The target was a phosphoesterase from Clostridium. The site was a patch where a helix lies beside a set of strands, mixing aromatic and aliphatic side chains with charged ones, and the binder was a 120-residue nanobody. Every structure and outcome here is a prediction, and none was checked at the bench.

Target sequence: MLVAIISDTHRDHEVLNKIIHKVKNCDYILHLGDNIEDLKYIEDRANNKKIICMGVKGNCDYSNIVPSERIVDIEGHKIFMTHGHNYGVKIDTWNIRRRAFELNCKICLYGHTHVFGINEENGSYLINPGSPSISRDGKRGFVIMEIRGEDVRPYFVEI

Starting nanobody: EVQLVESGGGVVQPGRSLRLSCAASGFTIRNYAMHWVRQAPGKGLEWIGWIYGGGDTKYNPSLKSLVTISRDDSTNTLYLQMNSLRAEDTAIYYCARAGLFGPPGELAYWGKGTLVTVSS

Co-folded model of the target and the binder:
């Protein structure tokens, strides 16, 4: 399974068009919010009905339908995804990591900070894809996570 | 690779103060619960306290008036300030880090320790 993890795209259509070329053959596209409407933009233009697109709303998103957090199961891996603004992730990752542990999720995806990071420990992953549009660490892109059975291999894709 | 290296131990007279350091590498110290633990000769492990996040601390109630845990995020270093040292404070002092997702009290990584001897 190829899983694209994208966050904080902020309605930047030039950036979204570049992302589409890189994700059109993924099995999943996960969008972490700001802005969740950008997931629909990608889905429509990727023109591949086999792609499963799932999102959560960020602090700049207003939706009665899209949840603020969710758990996605991919090949038996429980993935906690949230924008992170409700967990104070701009200060540290303590609360969001504790939440993922309480939910028995070994993969935790968050955004909001516009700072890329992949932290792995003993088969557990904490991933922030950063922002492809408004990066605060100079890393403009997103994350691809390859899942093959028990093996998980996340990596950054620069745009 | 996660590494924790304690320093600042040695022989110190009773009543004096001592600050221990723990240099962390391979991770950002602010993002984890960081602990101090000590072991007196021939005794079990005694938890001293921890610091996490924005600097919130928790201490072993029996030691809370004697110790202060702090950290410097710019140098990725954990500190233990100990005051009014007594002979019973003689121990190997360890810094330790909680796991990425585990409970904050389950320590995944340990330093090799630094010996503090309180002696006249």
């Amino acid at each position: 399974m190829l899983v694209a993890i994208i966050s904080d795209t902020h309605r930047d259509h030039e950036v979204l068009n570049k992302i589409i070329h890189k994700v059109k053959n993924c099995d999943y596209i996960l969008h972490l919010g700001d802005n969740i409407e950008d997931l629909k933009y990608i889905e429509d233009r990727a023109n591949n009905k086999k792609i499963i697109c799932m999102g959560v709303k960020g602090n700049c998103d207003y939706s009665n339908i899209v949840p603020s957090e969710r758990i996605v199961d991919i090949e038996g891996h429980k993935i906690f995804m949230t924008h992170g603004h409700n967990y104070g992730v701009k200060i540290d990752t303590w609360n969001i990591r504790r939440r993922a542990f309480e939910l028995n999720c070994k993969i935790c995806l968050y955004g909001h900070t516009h700072v890329f990071g992949i932290n792995e420990e003993n088969g557990s992953y904490l991933i922030n894809p950063g922002s492809p549009s408004i990066s605060r660490d100079g890393k403009r892109g997103f994350v691809i996570m390859e899942i093959r059975g028990e093996d998980v291999r996340p990596y950054f894709v620069e745009i | 690779e996660v590494q924790l290296v304690e320093s600042g131990g040695g022989v110190v007279q009773p009543g004096r103060s001592l600050r221990l350091s723990c240099a962390a590498s391979g991770f950002t110290i602010r993002n984890y619960a960081m602990h101090w633990v000590r072991q007196a000769p021939g005794k079990g492990l005694e938890w001293i306290g921890w610091i996490y996040g924005g600097g919130d601390t928790k201490y072993n109630p029996s030691l809370k008036s004697l110790v202060t845990i702090s950290r410097d995020d710019s140098t990725n270093t954990l500190y233990l300030q100990m005051n009014s040292l007594r002979a019973e404070d003689t121990a190997i002092y360890y810094c330790a880090r909680a796991g990425l997702f585990g409970p904050p009290g389950e320590l995944a990584y340990w330093g090799k320790g630094t010996l503090v001897t309180v002696s006249s």

Numbering is sequential along each chain, with no antibody scheme. At the start, binder A33, W50, Y52 and P104 gathered around target W94 on the helix. Binder L100 and F101 in CDR3 reached between target R97 and the strands, while binder R97 and Y109 met target E121. Each step edited the template, meaning the best design so far.

Step 1 introduced Y52T/G102Y, and predicted engagement with the target was impaired. Binder Y52 in CDR2 had rested against target W94, and G102 in CDR3 had grazed target F101. The variant could not be placed reliably. Lost aromatic contact and a crowded loop were both plausible causes, but the edits could not be separated.

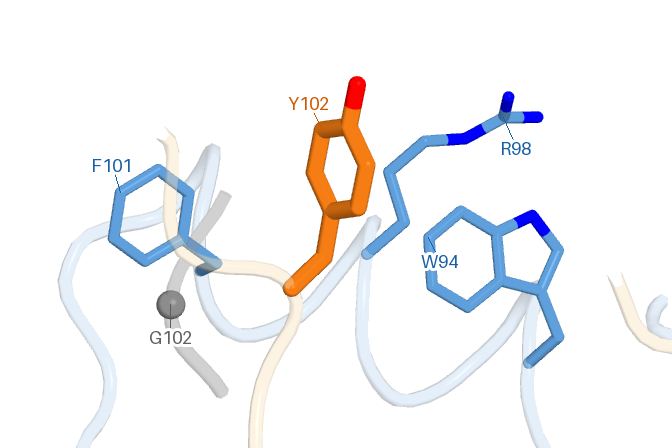
G102Y near target W94, R98 and F101, with the old side chain in gray, the new one in orange and target residues in blue. In every panel, a dashed line is a polar contact in that particular model; the text counts only contacts that most of the models share.

In step 2, F101L rendered the binder more potent in predicted binding. The CDR3 phenylalanine had contacted target R97, K106, C108, S124, Y125 and L126. Leucine let go of Y125 and L126, while neighbouring binder L100 gained target E120 and Y125 and lost R97. A smaller hydrophobic side chain may have let the loop settle better against the strands. F101L was carried forward.

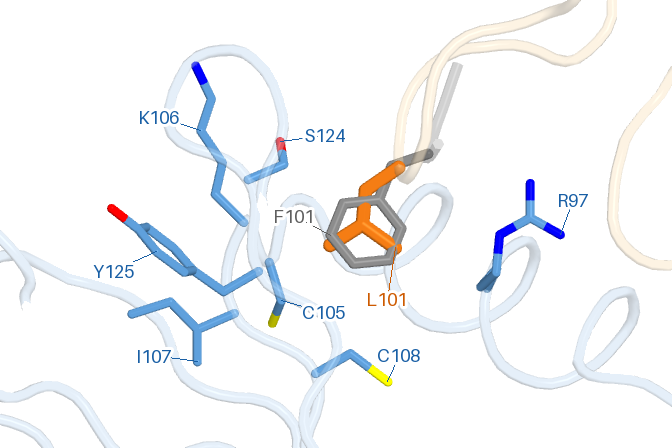
F101L among target R97, K106, C108, S124 and Y125.

With N31G in place at step 3, the binder was predicted to outperform the template. This CDR1 position gave up a hydrogen bond to the backbone of target T93 but kept its own backbone bond to target R97. Binder R30 gained contact with target I91, and L100 regained target R97. Glycine's flexibility may have eased the loop's approach, and the edit was kept.

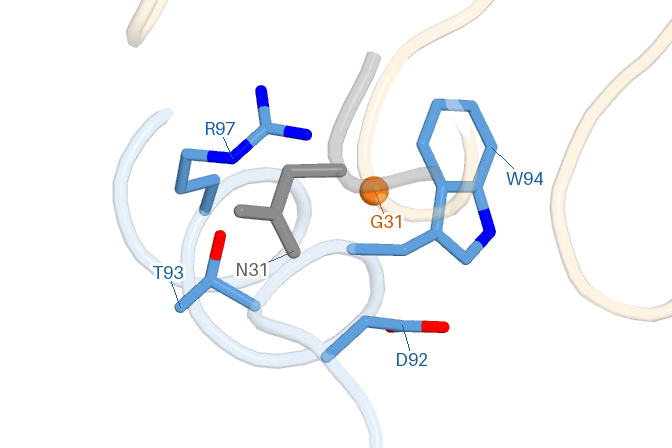
N31G beside target D92, T93, W94 and R97.

When the binder took on P104V in step 4, its modelled engagement weakened. Valine met target W94 as the CDR3 proline had, but binder R30 no longer lay against target D92. Removing proline's constraint may have shifted how the binder sat. The template stayed unchanged.

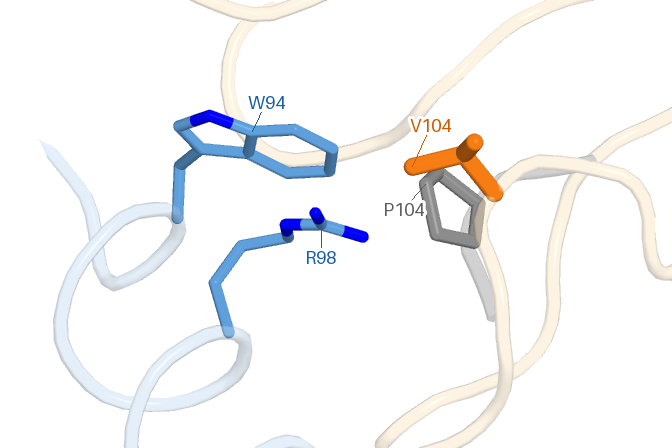
P104V next to target W94 and R98.

In step 5, R97N/L101H left the binder far less potent in the prediction. Binder R97 had formed a salt bridge with target E121, and L101 had nestled among target R97, K106, C108 and S124. The pair removed a charge from CDR3 and made a hydrophobic position more polar. No dependable pose emerged, and both edits were dropped.

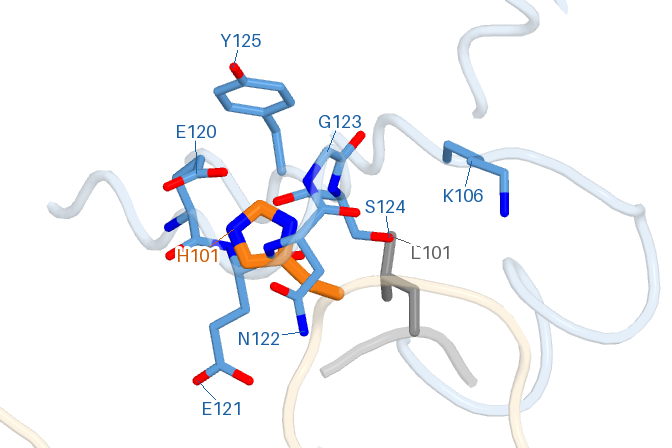
L101H, with the variant laid onto the template's pose, near target K106, E121, S124 and Y125.

Carrying G31K/Y109H in step 6, the binder was expected to fall far short of the template. G31 had bonded through its backbone to target R97, and Y109 in CDR3 had both leaned on and hydrogen-bonded to target E121. Lysine may have suited the nearby target arginine poorly, but the variant's placement was uncertain and neither edit could be singled out.

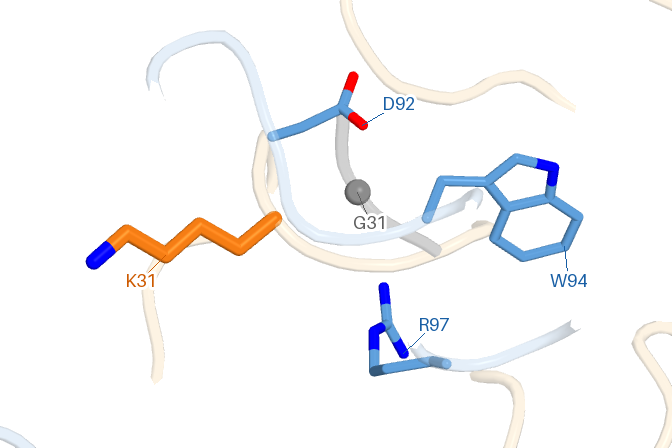
G31K near target D92, W94 and R97.

Step 7 brought in R30G, which impaired computed engagement. The CDR1 arginine had lain against target I91 and D92 and formed a salt bridge with the aspartate, whereas glycine only brushed D92. This target loop appeared to reward a long, positively charged partner, and R30 stayed.

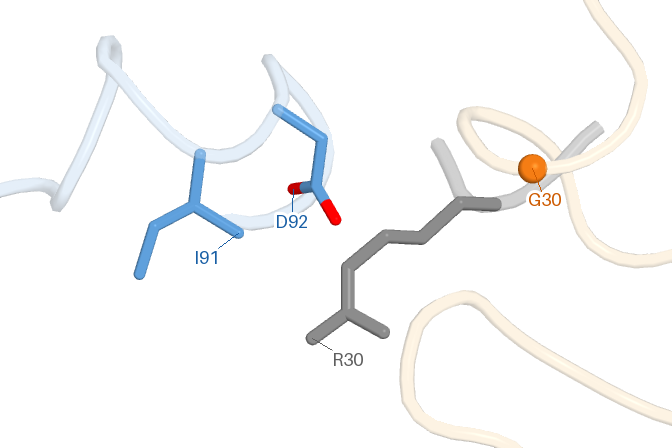
R30G opposite target I91 and D92.

In step 8, P104L made predicted binding far weaker. Leucine still touched target W94, but binder R30 lost its hold on target I91 and D92, salt bridge included. As with valine, the disturbance appeared in another loop, suggesting that extra bulk here could displace CDR1. The edit was discarded.

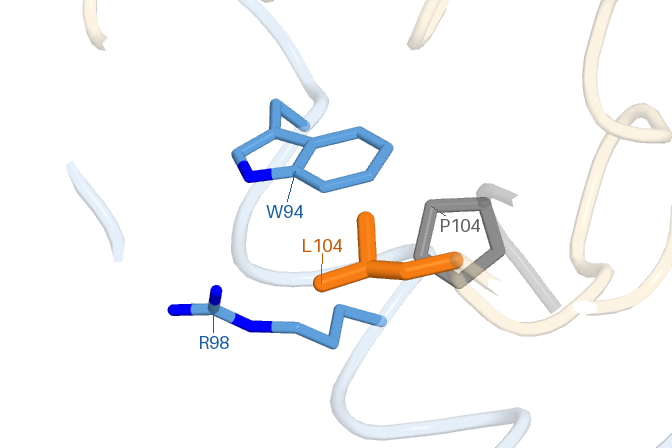
P104L next to target W94 and R98.

With L101I/Y109S at step 9, the binder roughly matched the template in the prediction. Isoleucine kept target K106 and S124 but traded target R97 and C108 for A100 and F101 on the helix. Serine lost the tyrosine's hydrogen bond and scarcely reached target E121. The edits may have been individually neutral or may have offset each other, and neither was adopted.

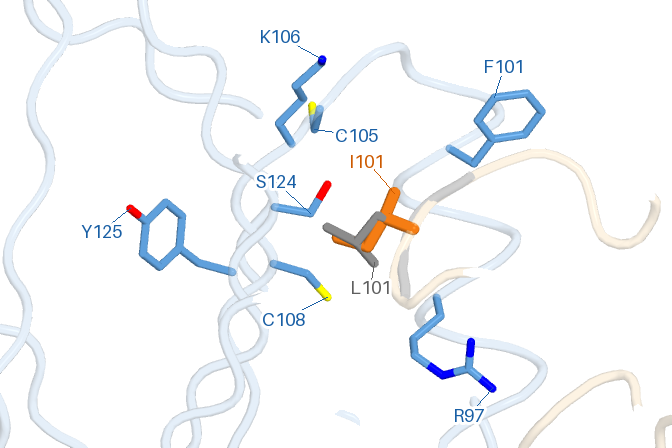
L101I among target R97, F101, K106, C108 and S124.

Once the binder took on A33I in step 10, its expected engagement dropped sharply. Both side chains touched target W94, but with isoleucine, binder R30 no longer rested against target I91 and D92. The branched residue probably needed more room than the tryptophan left for CDR1, so alanine remained.

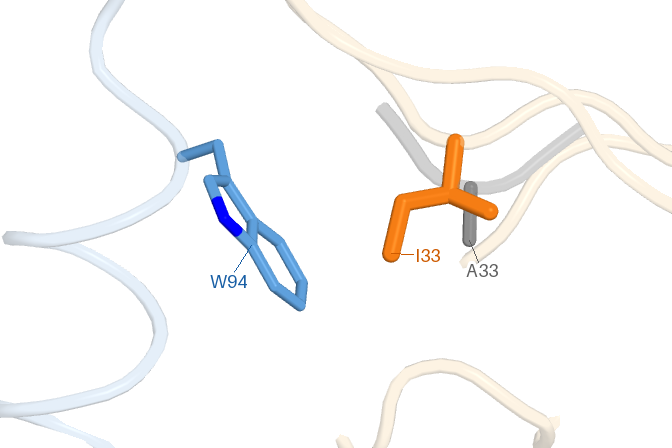
A33I against target W94.

In step 11, G99W/P104V rendered the binder more potent as modelled. G99 in CDR3 had only skimmed target R97 and E121, whereas tryptophan spread across E121 and N122. V104 kept target W94 and added R98, to which the backbone of binder G102 now hydrogen-bonded. Binder L100 lost target R97, E120 and Y125. Since P104V alone had hurt this same template, the tryptophan evidently turned the result around, although whether valine helped in its company was unknown. Both edits entered the template.

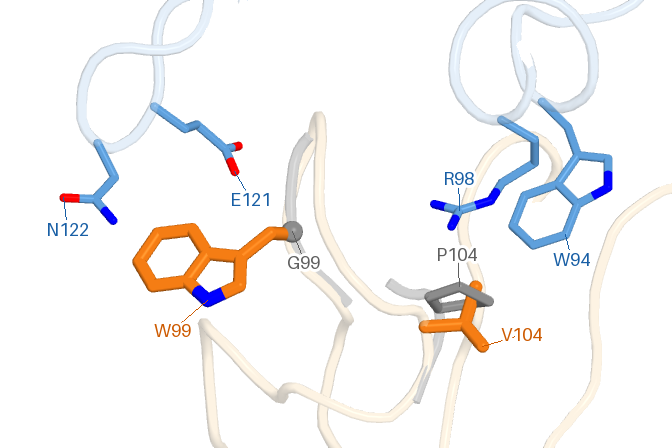
G99W/P104V with target W94, R98, E121 and N122.

With G102D in step 12, the binder was predicted to underperform the template by a wide margin. Aspartate touched target F101, but the backbone bond to target R98 disappeared, as did binder V104's contact with that arginine. Gains by binder L100, L101 and P103 did not compensate. The turn may have needed glycine's backbone freedom, and a carboxylate is a poor partner for a phenyl ring.

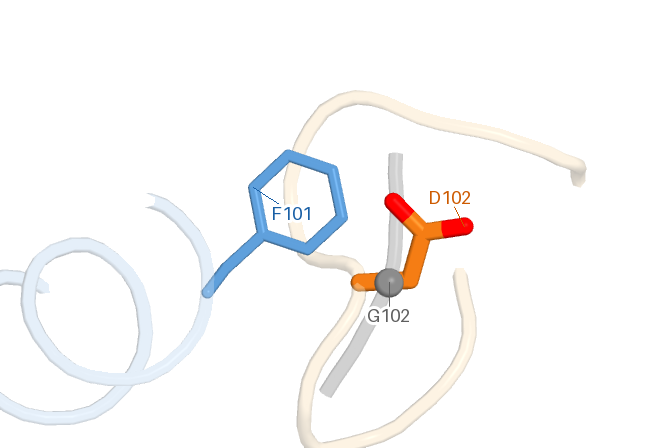
G102D beside target F101.

Step 13 introduced L100F/G102F, and predicted engagement was severely impaired. Binder L100 had made backbone hydrogen bonds to target R97 and E121 while contacting N119, E121 and L126, and G102 had bonded to target R98. The added rings may have overfilled the space around CDR3, but there was no trustworthy pose to confirm this. Neither was kept.

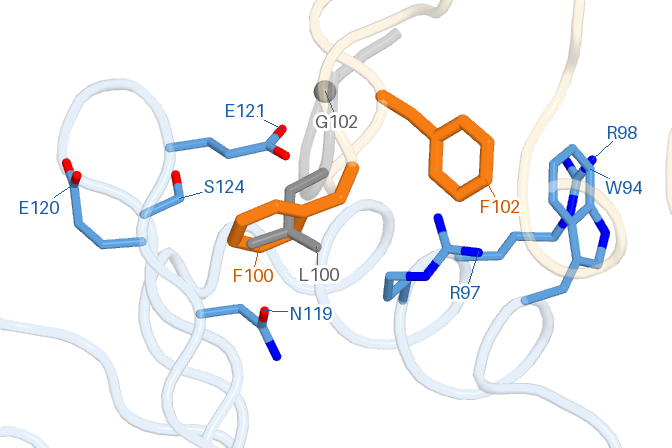
L100F/G102F near target W94, R97, R98, N119 and E121.

In step 14, R97N alone made the binder far less potent in computed binding. Short, neutral asparagine could not reproduce the binder arginine's salt bridge to target E121, and the variant found no well-defined placement. This pointed to the charge pair as an anchor, whose loss might also have sufficed to explain step 5.

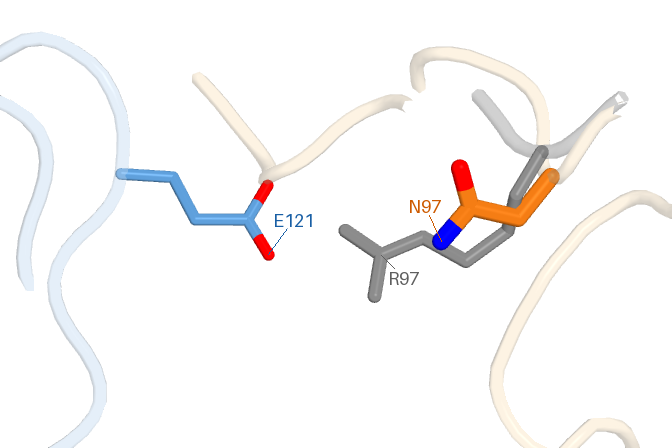
Binder R97N near target E121, with the variant laid onto the template's pose.

With only L100F at step 15, the binder trailed the template in the prediction. Phenylalanine kept the leucine's backbone bonds and contacts and added target R97, E120, S124 and Y125. Elsewhere binder L101 gained target F101, but W50 lost target W94 and V104 lost target R98. The broader local contact seemingly came at the expense of fit along the helix. The penalty was milder than in step 13, suggesting that G102F had done additional harm there.

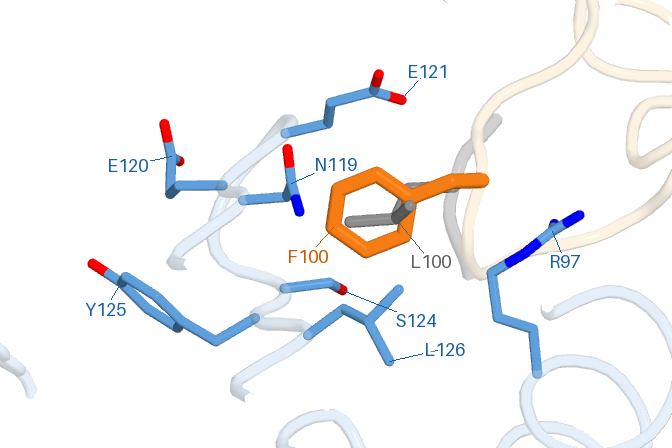
L100F among target R97, N119, E121, S124 and L126.

When the binder took on K58D in step 16, its predicted engagement was enhanced. Neither residue at this CDR2 position made lasting contact with the target, and binder W50 lost target W94, so the contacts did not explain the gain. A longer-range effect of reversing the charge was one possibility. K58D joined the template.

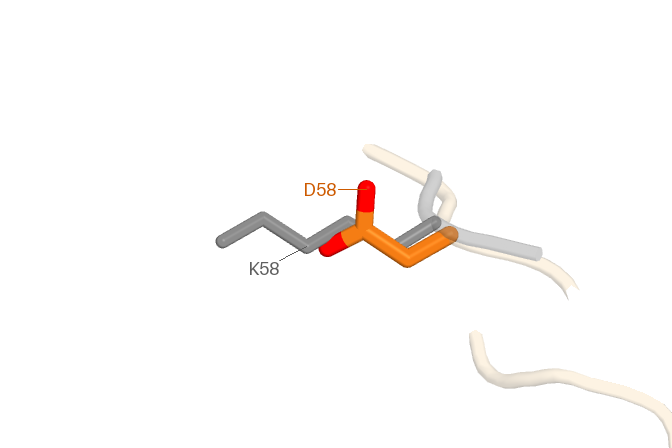
K58D, with no target residue close enough to be drawn.

In step 17, Y109N lowered the binder's expected potency. The tyrosine, by then without its hydrogen bond, still lay against target E121, which asparagine hardly reached. Binder L100 gained target E120, but this apparently did not replace the ring's contribution. If so, L101I may have masked a similar cost of Y109S in step 9. Tyrosine was retained.

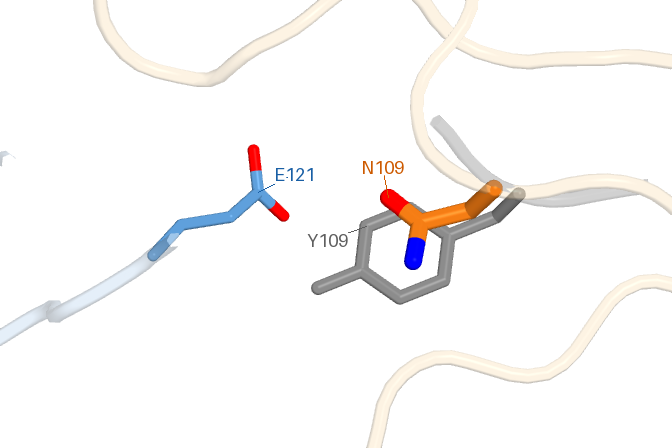
Y109N beside target E121.

The best design was the step 16 template, carrying N31G/K58D/G99W/F101L/P104V. It was predicted to be far better than the starting nanobody, and its interface was modelled with confidence.

Final sequence: EVQLVESGGGVVQPGRSLRLSCAASGFTIRGYAMHWVRQAPGKGLEWIGWIYGGGDTDYNPSLKSLVTISRDDSTNTLYLQMNSLRAEDTAIYYCARAWLLGPVGELAYWGKGTLVTVSS

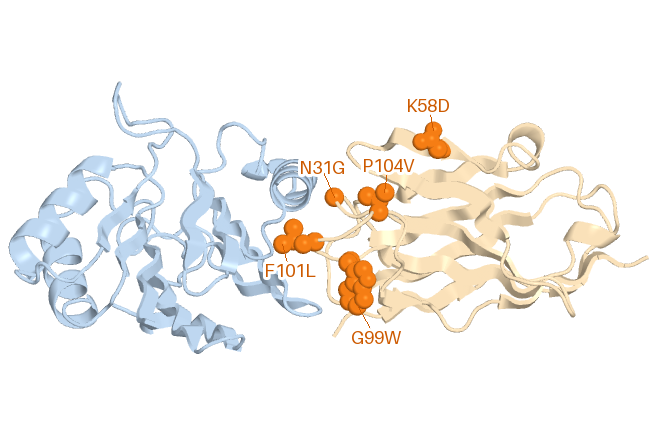
The whole final complex, with the target in pale blue, the binder in pale orange and side chains that differ from the start as orange spheres.

Overall, the predictions favored a binder with arginines at 97 and 30, paired with target E121 and D92. They favored aromatic cover around target E121 from binder W99 and Y109, and medium-sized aliphatic residues between the helix and strands, where leucine beat phenylalanine at both 100 and 101. Glycine suited binder positions 31 and 102, whose backbones bonded to target R97 and R98. Target W94 was best served by a small A33, with Y52 alongside and a compact residue at 104, where valine succeeded only together with W99. Away from the contacts, aspartate was preferred to lysine at binder position 58. The changes to avoid were breaking either salt bridge, putting a small polar residue at 109 on its own, and adding bulk at 33, 100 or 102, or as much as leucine at 104.